Substitutions in a minibinder against a hemerythrin-like protein

The site on this hemerythrin-like domain-containing protein from Desulfovibrionales posed a problem of mixed chemistry. Its largely helical surface was rich in carboxylates, with arginines and exposed nonpolar side chains among them, so a binder had to cover greasy patches without stranding the neighbouring charges. The starting design, a 75-residue minibinder, met it with two helices and the loop between them.

Target sequence: MRMAYLDWDERMGIGHEVIDAQHRQLVVLINDLAEAAERGAERRELGQLIRAFCDYSSEHFSTEQGLMDSRDYPEYFQQVDGHEECSTQALDFYREYINGRDVSLRDFLVFVATWFQEHTMRVDQTLRKYLKKKAASAPATP

Starting binder: MELARRRRRLSSIERRFLDFLSEVEPSINGGGNSPLANASPDDILFVLFLYGREIFQQPKRVEEVKERERERERE

Predicted starting complex, target first:
């Protein structure tokens, strides 16, 4: 029996093909780390999964920020602040991990899962509205 | 004018980056008691890369705040 930390919820999507695929991948990465931690995987495997999360989340934040323009997206800075919070916590955790420190993987997983749910279900829903509005007012398509 | 004289504060990620560099420098220069003595070169480069990516994106935030303020003042 497999225990998942996150179940996909349609409210985690925003109706943007690339962003929704990235959200699903983040769910996979979080759950893969949770499953590996639960079965007592070796430190090398756990480290690779933490690193994969750090790398993919950074790429995902760059993609989301590329879709936003602070001149007409009211929640721009709140969303960027949320990205920075996740990035700094994940990198802090990884730095301690590569130093050989005994870190709490449970606390890390609680943080990233909670952050992901709040970010996608609340903050990104504002991005959804913004992108829909932006598409409706776009100039002539090439 | 006021924004042009404002001293830049280091963001949280920038402070962490500089702190990490201070740990890397002794590790490279043969300080045997470096905090990163057991980290692989690949791990160190990965962390430096991610810090660089996050920091590279920050200037856009400041400039866009200034543009919004100018647009509101035109009313």

All structures and changes in binding described here came from computation, not experiment. Each variant was built on, and compared with, the best design so far, called the incumbent. Substitutions always refer to the binder.

Variant 1. In p.Arg16Phe + p.Asp43Ser + p.Val47Phe, the old Arg16 had paired with target Asp92, Asp43 had bound target Arg51 and Tyr94, and Val47 had rested against target Tyr94 and Arg95. The predicted verdict on binding: much worsened. No reliable complex emerged. Removing salt bridges while crowding the valine's space with a ring may have been responsible.

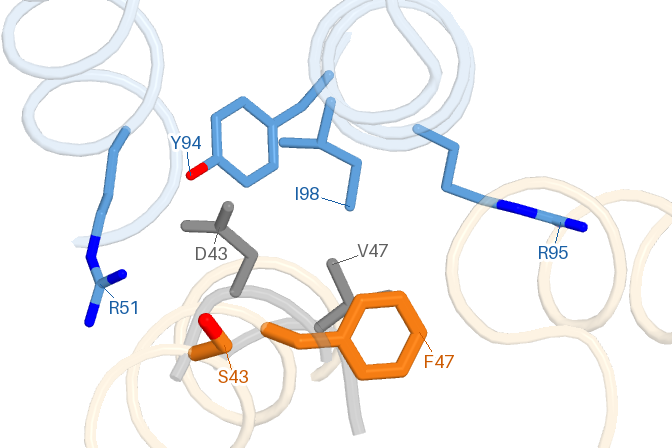
Binder p.Asp43Ser + p.Val47Phe laid onto the earlier pose near target Arg51, Tyr94, Arg95 and Ile98, with old side chains gray, new ones orange and target residues blue. Here and below, any dashes link polar atoms that lie close in one sampled model; the text follows the consensus of the predictions, so the two can differ.

Variant 2. With p.Phe20Tyr + p.Glu64Lys + p.Val65Trp, the residues replaced had lain against target Arg95, grazed Tyr76 and touched Phe77, respectively. Swapping these in was expected to leave a far weaker binder. Its placement was uncertain, so contacts offered no explanation, though tryptophan may have been too bulky beside target Phe77.

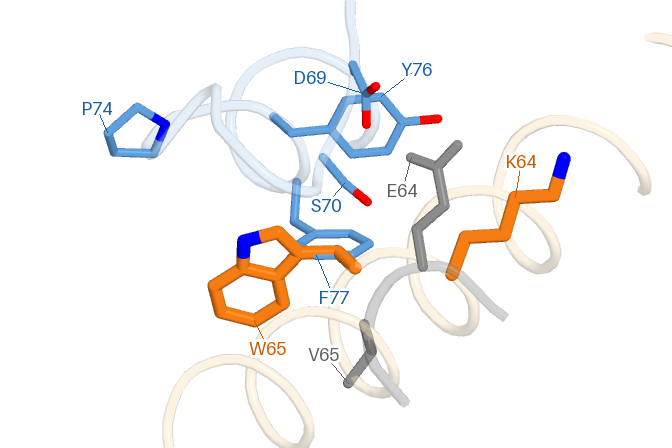
Binder p.Glu64Lys + p.Val65Trp laid onto the earlier pose near target Ser70, Tyr76 and Phe77.

Variant 3. The set p.Asp42Leu + p.Asp43Ile + p.Glu64Asp replaced both aspartates that paired with target Arg51, and a glutamate that skimmed target Tyr76. These substitutions sharply reduced predicted binding. The complex could not be modelled with confidence, plausibly because nonpolar side chains left that arginine without a countercharge.

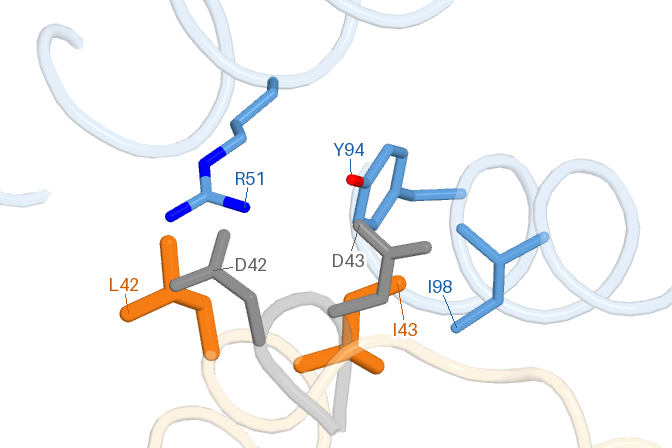
Binder p.Asp42Leu + p.Asp43Ile laid onto the earlier pose near target Arg51, Tyr94 and Ile98.

Variant 4. Before p.Glu23Arg + p.Glu64Arg + p.Arg68Ala, Glu23 had formed a salt bridge with target Arg95, while Glu64 and Arg68 had only brushed target Tyr76 and Phe77. Against the incumbent, this was predicted to be a much poorer binder. No dependable arrangement was found. Placing an arginine opposite target Arg95 probably turned attraction into repulsion.

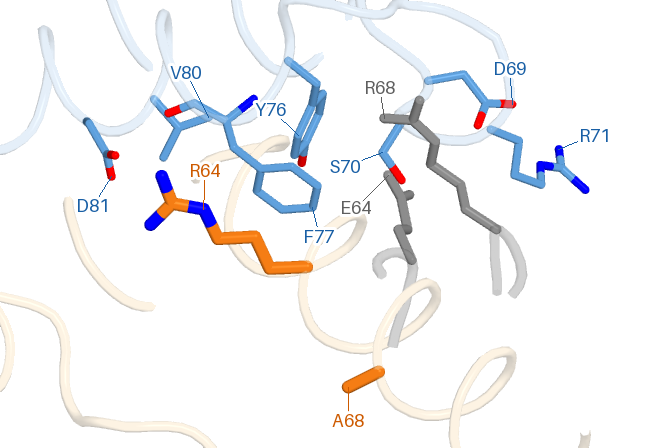
Binder p.Glu64Arg + p.Arg68Ala laid onto the earlier pose near target Ser70, Tyr76 and Phe77.

Variant 5. In p.Arg9Lys + p.Asp19Ser + p.Glu54Leu, Arg9 had lacked a steady partner, Asp19 had paired with target Arg95, and Glu54 had hydrogen-bonded to target Ser58 while touching Ser87. The computed verdict on binding: improved, and all three substitutions were carried forward. Lys9 remained free, Ser19 only grazed the arginine, and Leu54 kept the Ser87 contact without the hydrogen bond. Binder Ile13, Val47 and Pro59 gained contacts with target Glu84, Leu91 and Phe77, respectively. Leucine may have been cheaper to bury than a carboxylate on this acidic face, but its contribution was not isolated.

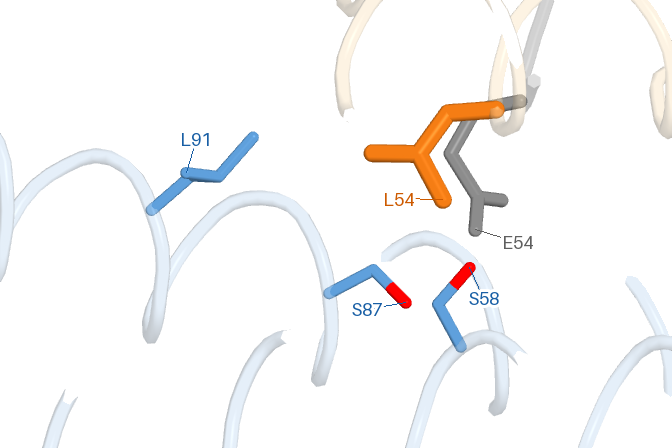
Binder p.Glu54Leu with target Ser58, Ser87 and Leu91.

Variant 6. For p.Leu50Val + p.Arg53Asp + p.Gln58Asn, the old Leu50 had covered target Cys54 and Leu91, Arg53 had bound target Asp55 and Ser58, and Gln58 had skimmed target Glu84. The swap was expected to give a far weaker binder. The model settled on no trustworthy complex. An aspartate facing target Asp55 was a likely liability, as was valine's shorter reach.

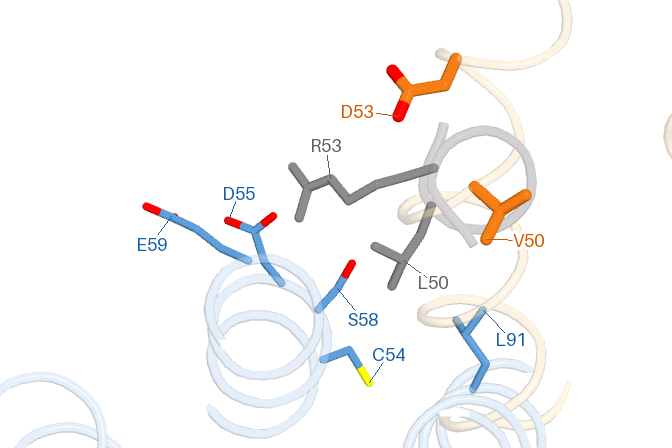
Binder p.Leu50Val + p.Arg53Asp laid onto the earlier pose near target Cys54, Asp55, Ser58 and Leu91.

Variant 7. The set p.Leu36Ile + p.Phe46Tyr + p.Gln57Ala altered a loop leucine grazing target Asn99, a ring seated among target Arg51, Cys54, Asp55 and Tyr94, and a glutamine contacting target Ser62 and Gln65. It greatly reduced predicted binding. Ile36 sat more firmly on target Asn99, and Tyr46 hydrogen-bonded to target Asp55 and the Arg51 backbone. However, Tyr46 left target Cys54 and Ala57 held nothing, suggesting that the new bonds did not repay the lost fit.

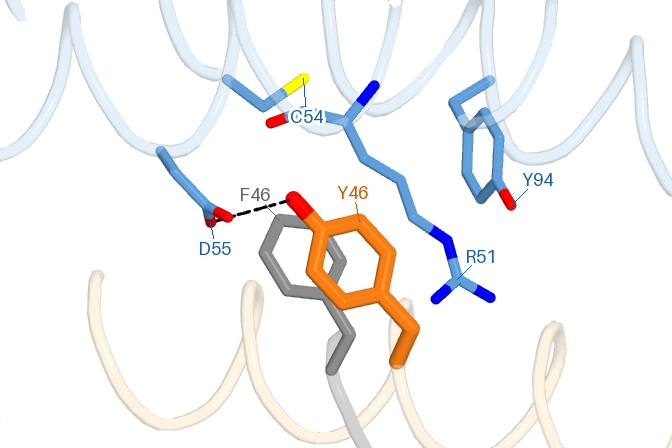
Binder p.Phe46Tyr with target Arg51, Cys54, Asp55 and Tyr94.

Variant 8. Before p.Tyr51Met + p.Pro59Val + p.Glu64Leu, Tyr51 had touched target Leu91 and hydrogen-bonded to Arg95, Pro59 had lain against target Tyr76, Phe77 and Val80, and Glu64 had no steady partner. Against the incumbent, the result was predicted to be a better binder, and all three substitutions were kept. Their own contacts explained little: Met51 grazed target Leu91, Asp92 and Arg95, Val59 was free, and Leu64 brushed target Ser70, Tyr76 and Phe77. In the first helix, though, binder Glu2 and Arg6 reached target Phe77, and Arg6 paired with target Asp81, while some contacts around target Thr88, Leu91 and Asp92 lapsed. Removing a proline from the second helix may have let the binder reseat.

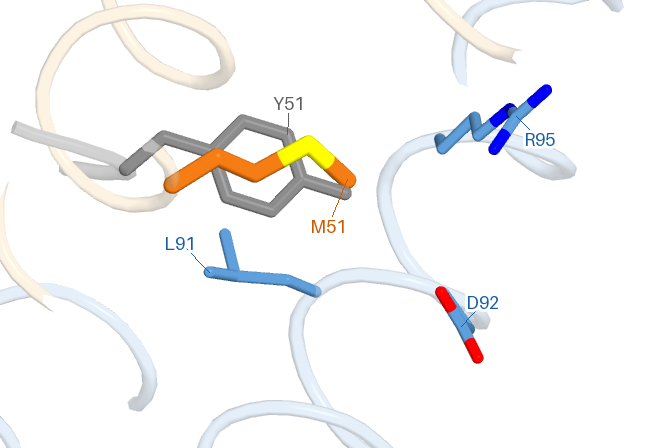
Binder p.Tyr51Met with target Leu91, Asp92 and Arg95.

Variant 9. In p.Lys9Arg + p.Ala39Val + p.Gln58Leu, Lys9 had by now touched target Asp81, Ala39 had met target Ile98, and Gln58 had hydrogen-bonded to target Glu84. The predicted verdict on binding: worsened. Arg9 formed salt bridges with both carboxylates and Val39 stayed on the isoleucine, but Leu58 could only lean against target Glu84. The lost hydrogen bond, along with binder Glu2 leaving target Phe77 and Ile13 leaving Glu84, may have outweighed the new pairings.

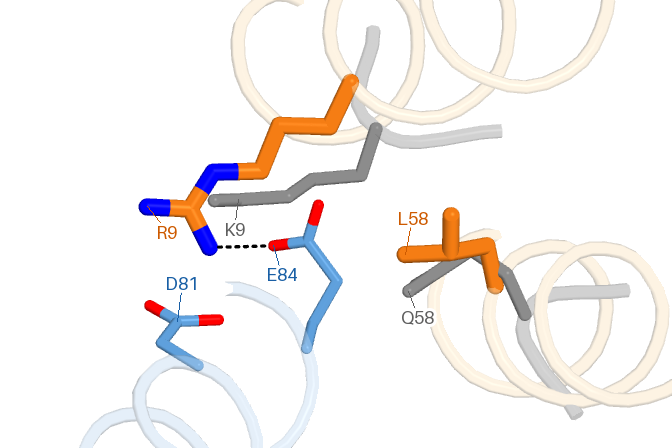
Binder p.Lys9Arg + p.Gln58Leu with target Asp81 and Glu84.

Variant 10. With p.Arg6Tyr + p.Ser19Asp + p.Gln58Pro, the outgoing Arg6 had engaged target Phe77 and Asp81, while Ser19 and Gln58 had hydrogen-bonded to target Arg95 and Glu84, respectively. Swapping these in was expected to leave a much weaker binder. Tyr6 kept the ring contact but not the salt bridge, and Asp19 and Pro58 merely brushed their partners. Those polar losses probably mattered, and proline may also have distorted the second helix.

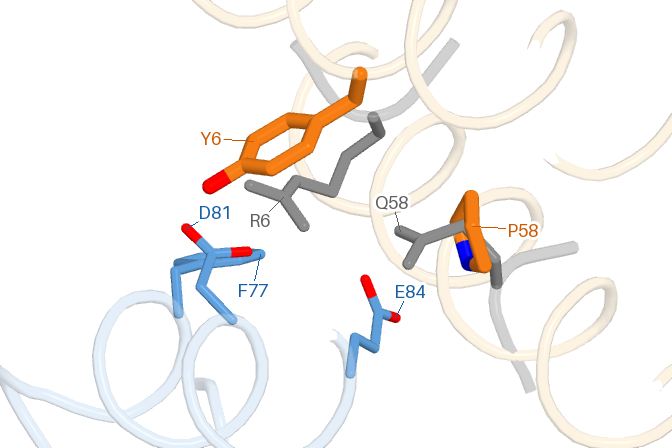
Binder p.Arg6Tyr + p.Gln58Pro with target Phe77, Asp81 and Glu84.

Variant 11. The set p.Phe20Arg + p.Glu23Asp + p.Leu36Ile changed a ring lying on target Arg95, a glutamate paired with target Arg95 and Arg101, and a leucine touching target Asn99. Predicted binding fell steeply. No credible complex was obtained. Added positive charge and a shortened acid would both plausibly suit those arginines poorly.

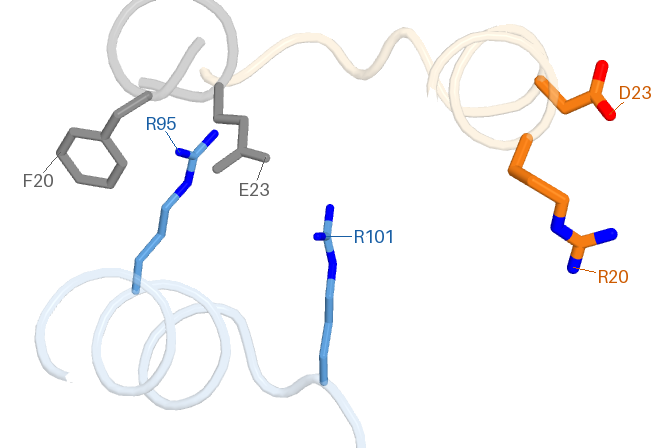
Binder p.Phe20Arg + p.Glu23Asp laid onto the earlier pose near target Arg95 and Arg101.

Variant 12. Before p.Glu2Asp + p.Phe20Tyr + p.Leu64Pro, Glu2 had touched target Phe77, Phe20 had covered target Arg95, and Leu64 had skimmed target Ser70, Tyr76 and Phe77. Against the incumbent, this was predicted to be a far poorer binder. Tyr20 stayed in contact, but Asp2 and Pro64 held nothing, and binder Arg6 lost its salt bridge to target Asp81. A proline within the second helix may have disturbed this end of the interface.

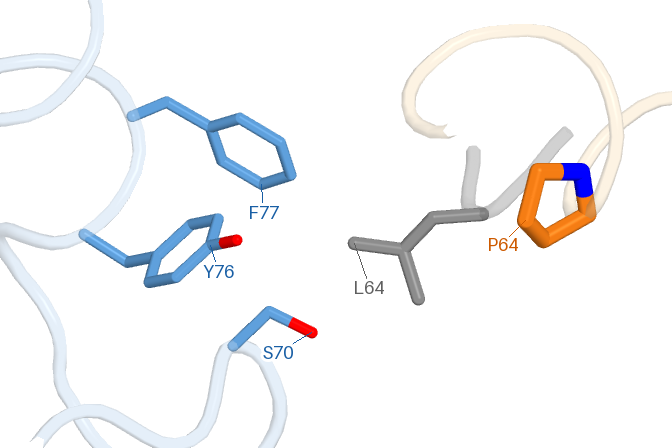
Binder p.Leu64Pro with target Ser70, Tyr76 and Phe77.

Variant 13. In p.Glu2His + p.Arg16Tyr + p.Phe46Met, Glu2 had met target Phe77, Arg16 had engaged target Thr88, Asp92 and Arg95, and Phe46 had occupied the patch around target Cys54. The computed verdict on binding: much worsened. His2 was free, Tyr16 touched target Asp92 without a salt bridge, and Met46 missed the cysteine. Binder Arg6 and Lys9 also lost their contacts, so weakening at several points seemed likely.

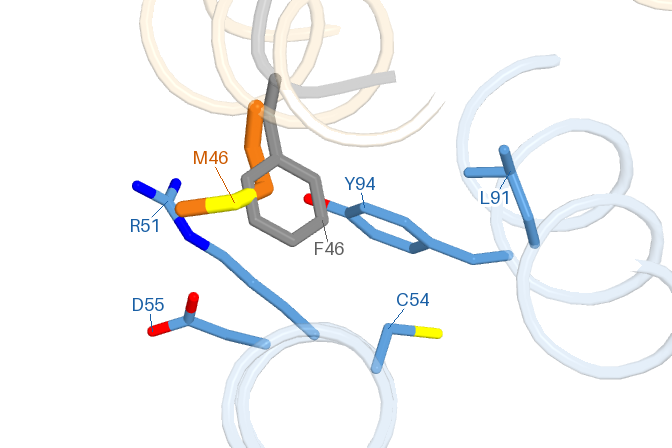
Binder p.Phe46Met with target Arg51, Cys54, Asp55 and Tyr94.

Variant 14. For p.Asp42His + p.Ile44Leu + p.Arg68Glu, the old Asp42 had paired with target Arg51, Ile44 had no steady partner, and Arg68 had grazed target Ser70. The swap was expected to yield a far weaker binder. Its position on the target was unresolved. Losing the salt bridge and adding an acid near an acidic surface were both possible causes.

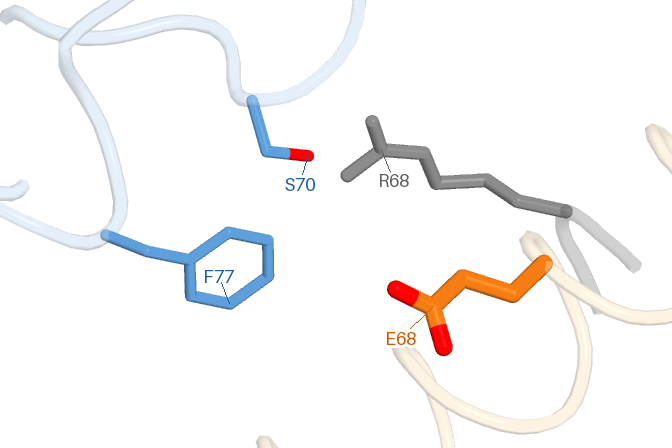
Binder p.Arg68Glu laid onto the earlier pose near target Ser70 and Phe77.

Variant 15. The set p.Lys9Arg + p.Arg53Lys + p.Val59Glu replaced a lysine touching target Asp81, an arginine hydrogen-bonded to target Ser58, and a valine without steady contacts. It strongly reduced predicted binding. Lys53 bonded to target Ser58 and Ser62, while Arg9 and Glu59 found no partner, and binder Glu2 and Arg6 left target Phe77. The direct contacts did not account for so large a drop, although the extra negative charge may have contributed.

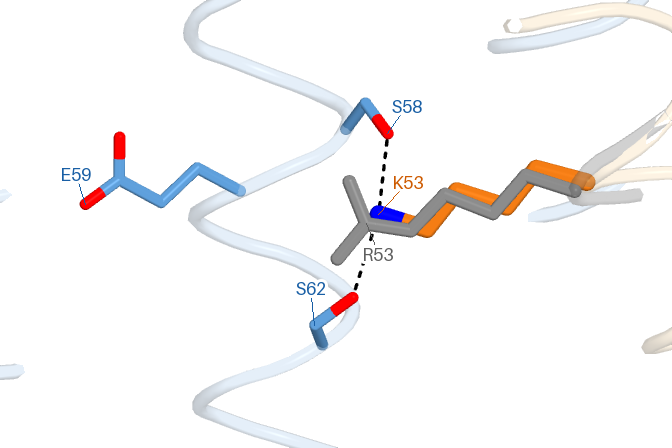
Binder p.Arg53Lys with target Ser58, Glu59 and Ser62.

Variant 16. Before p.Glu2Phe + p.Asp42Gly + p.Arg53His, the three residues had touched target Phe77, paired with Arg51 and hydrogen-bonded to Ser58, respectively. Against the incumbent, a much poorer binder was predicted. Phe2 made no steady contact, Gly42 and His53 only skimmed the surface, and binder Arg6 and Lys9 disengaged. Losing polar anchors along both helices probably contributed.

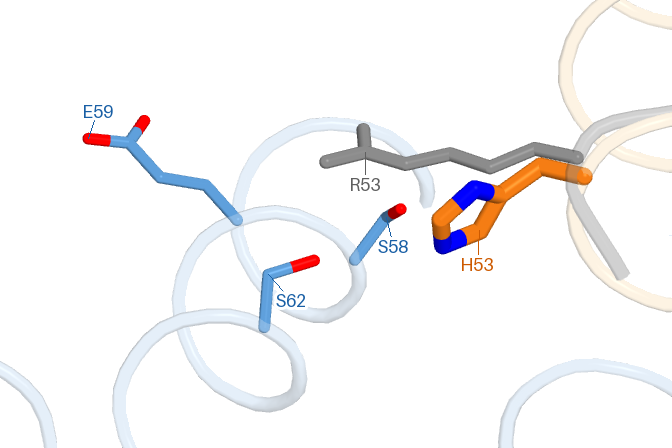
Binder p.Arg53His with target Ser58, Glu59 and Ser62.

Variant 17. In p.Arg5Ile + p.Phe46Tyr + p.Leu50Val, Arg5 had brushed target Asp81, while Phe46 and Leu50 had both covered target Cys54. The predicted verdict on binding: much worsened. Tyr46 again hydrogen-bonded to target Asp55 and Val50 kept target Leu91, but neither reached the cysteine. Ile5 was free, and binder Glu2 and Arg6 left target Phe77. A looser nonpolar centre was a plausible cause.

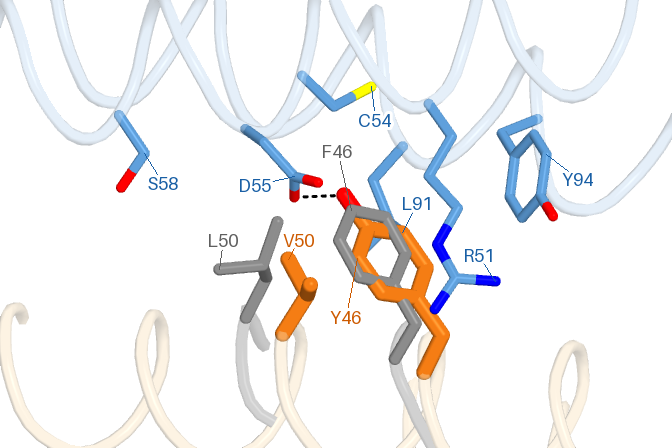
Binder p.Phe46Tyr + p.Leu50Val with target Arg51, Cys54, Asp55, Leu91 and Tyr94.

The best design was variant 8, carrying p.Arg9Lys + p.Asp19Ser + p.Tyr51Met + p.Glu54Leu + p.Pro59Val + p.Glu64Leu. It was predicted to bind far better than the start, with a confidently modelled interface.

Final binder: MELARRRRKLSSIERRFLSFLSEVEPSINGGGNSPLANASPDDILFVLFLMGRLIFQQVKRVELVKERERERERE

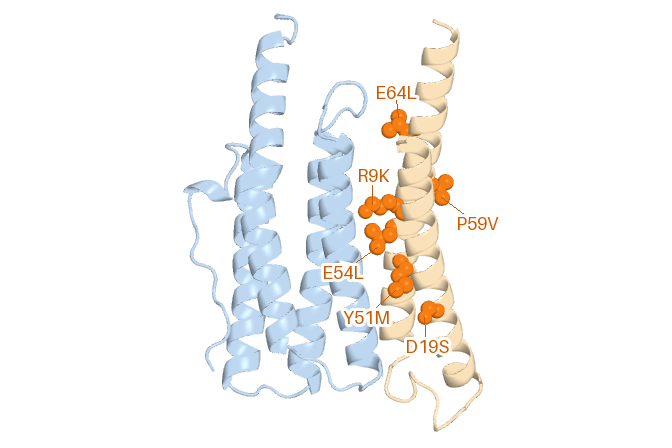
The whole final complex, with the target pale blue, the binder pale orange and side chains that differ from the start as orange spheres.

Because substitutions always came in threes, the preferences of this site remained inferences. The predictions favored a nonpolar centre, with binder Phe46 and Leu50 over target Cys54, Val47 on target Tyr94 and Leu54 on target Ser87. Around it they favored matched charges: acids at binder positions 42 and 43 for target Arg51, Glu23 for target Arg95 and Arg101, and arginines at binder positions 6 and 16 for target Asp81 and Asp92. Binder Phe20 and Ser19 supplied a ring and hydrogen bonds for target Arg95, while Arg53 and Gln58 offered long polar side chains to target Ser58 and Glu84. Target Phe77 was best covered from both helices, by binder Glu2, Arg6, Arg61 and Val65.

The predictions disfavored variants that removed or reversed those charge pairs, uncovered target Cys54, put proline into the second helix or drew the first helix away from target Phe77. New hydrogen bonds or salt bridges were not enough when the existing fit was lost.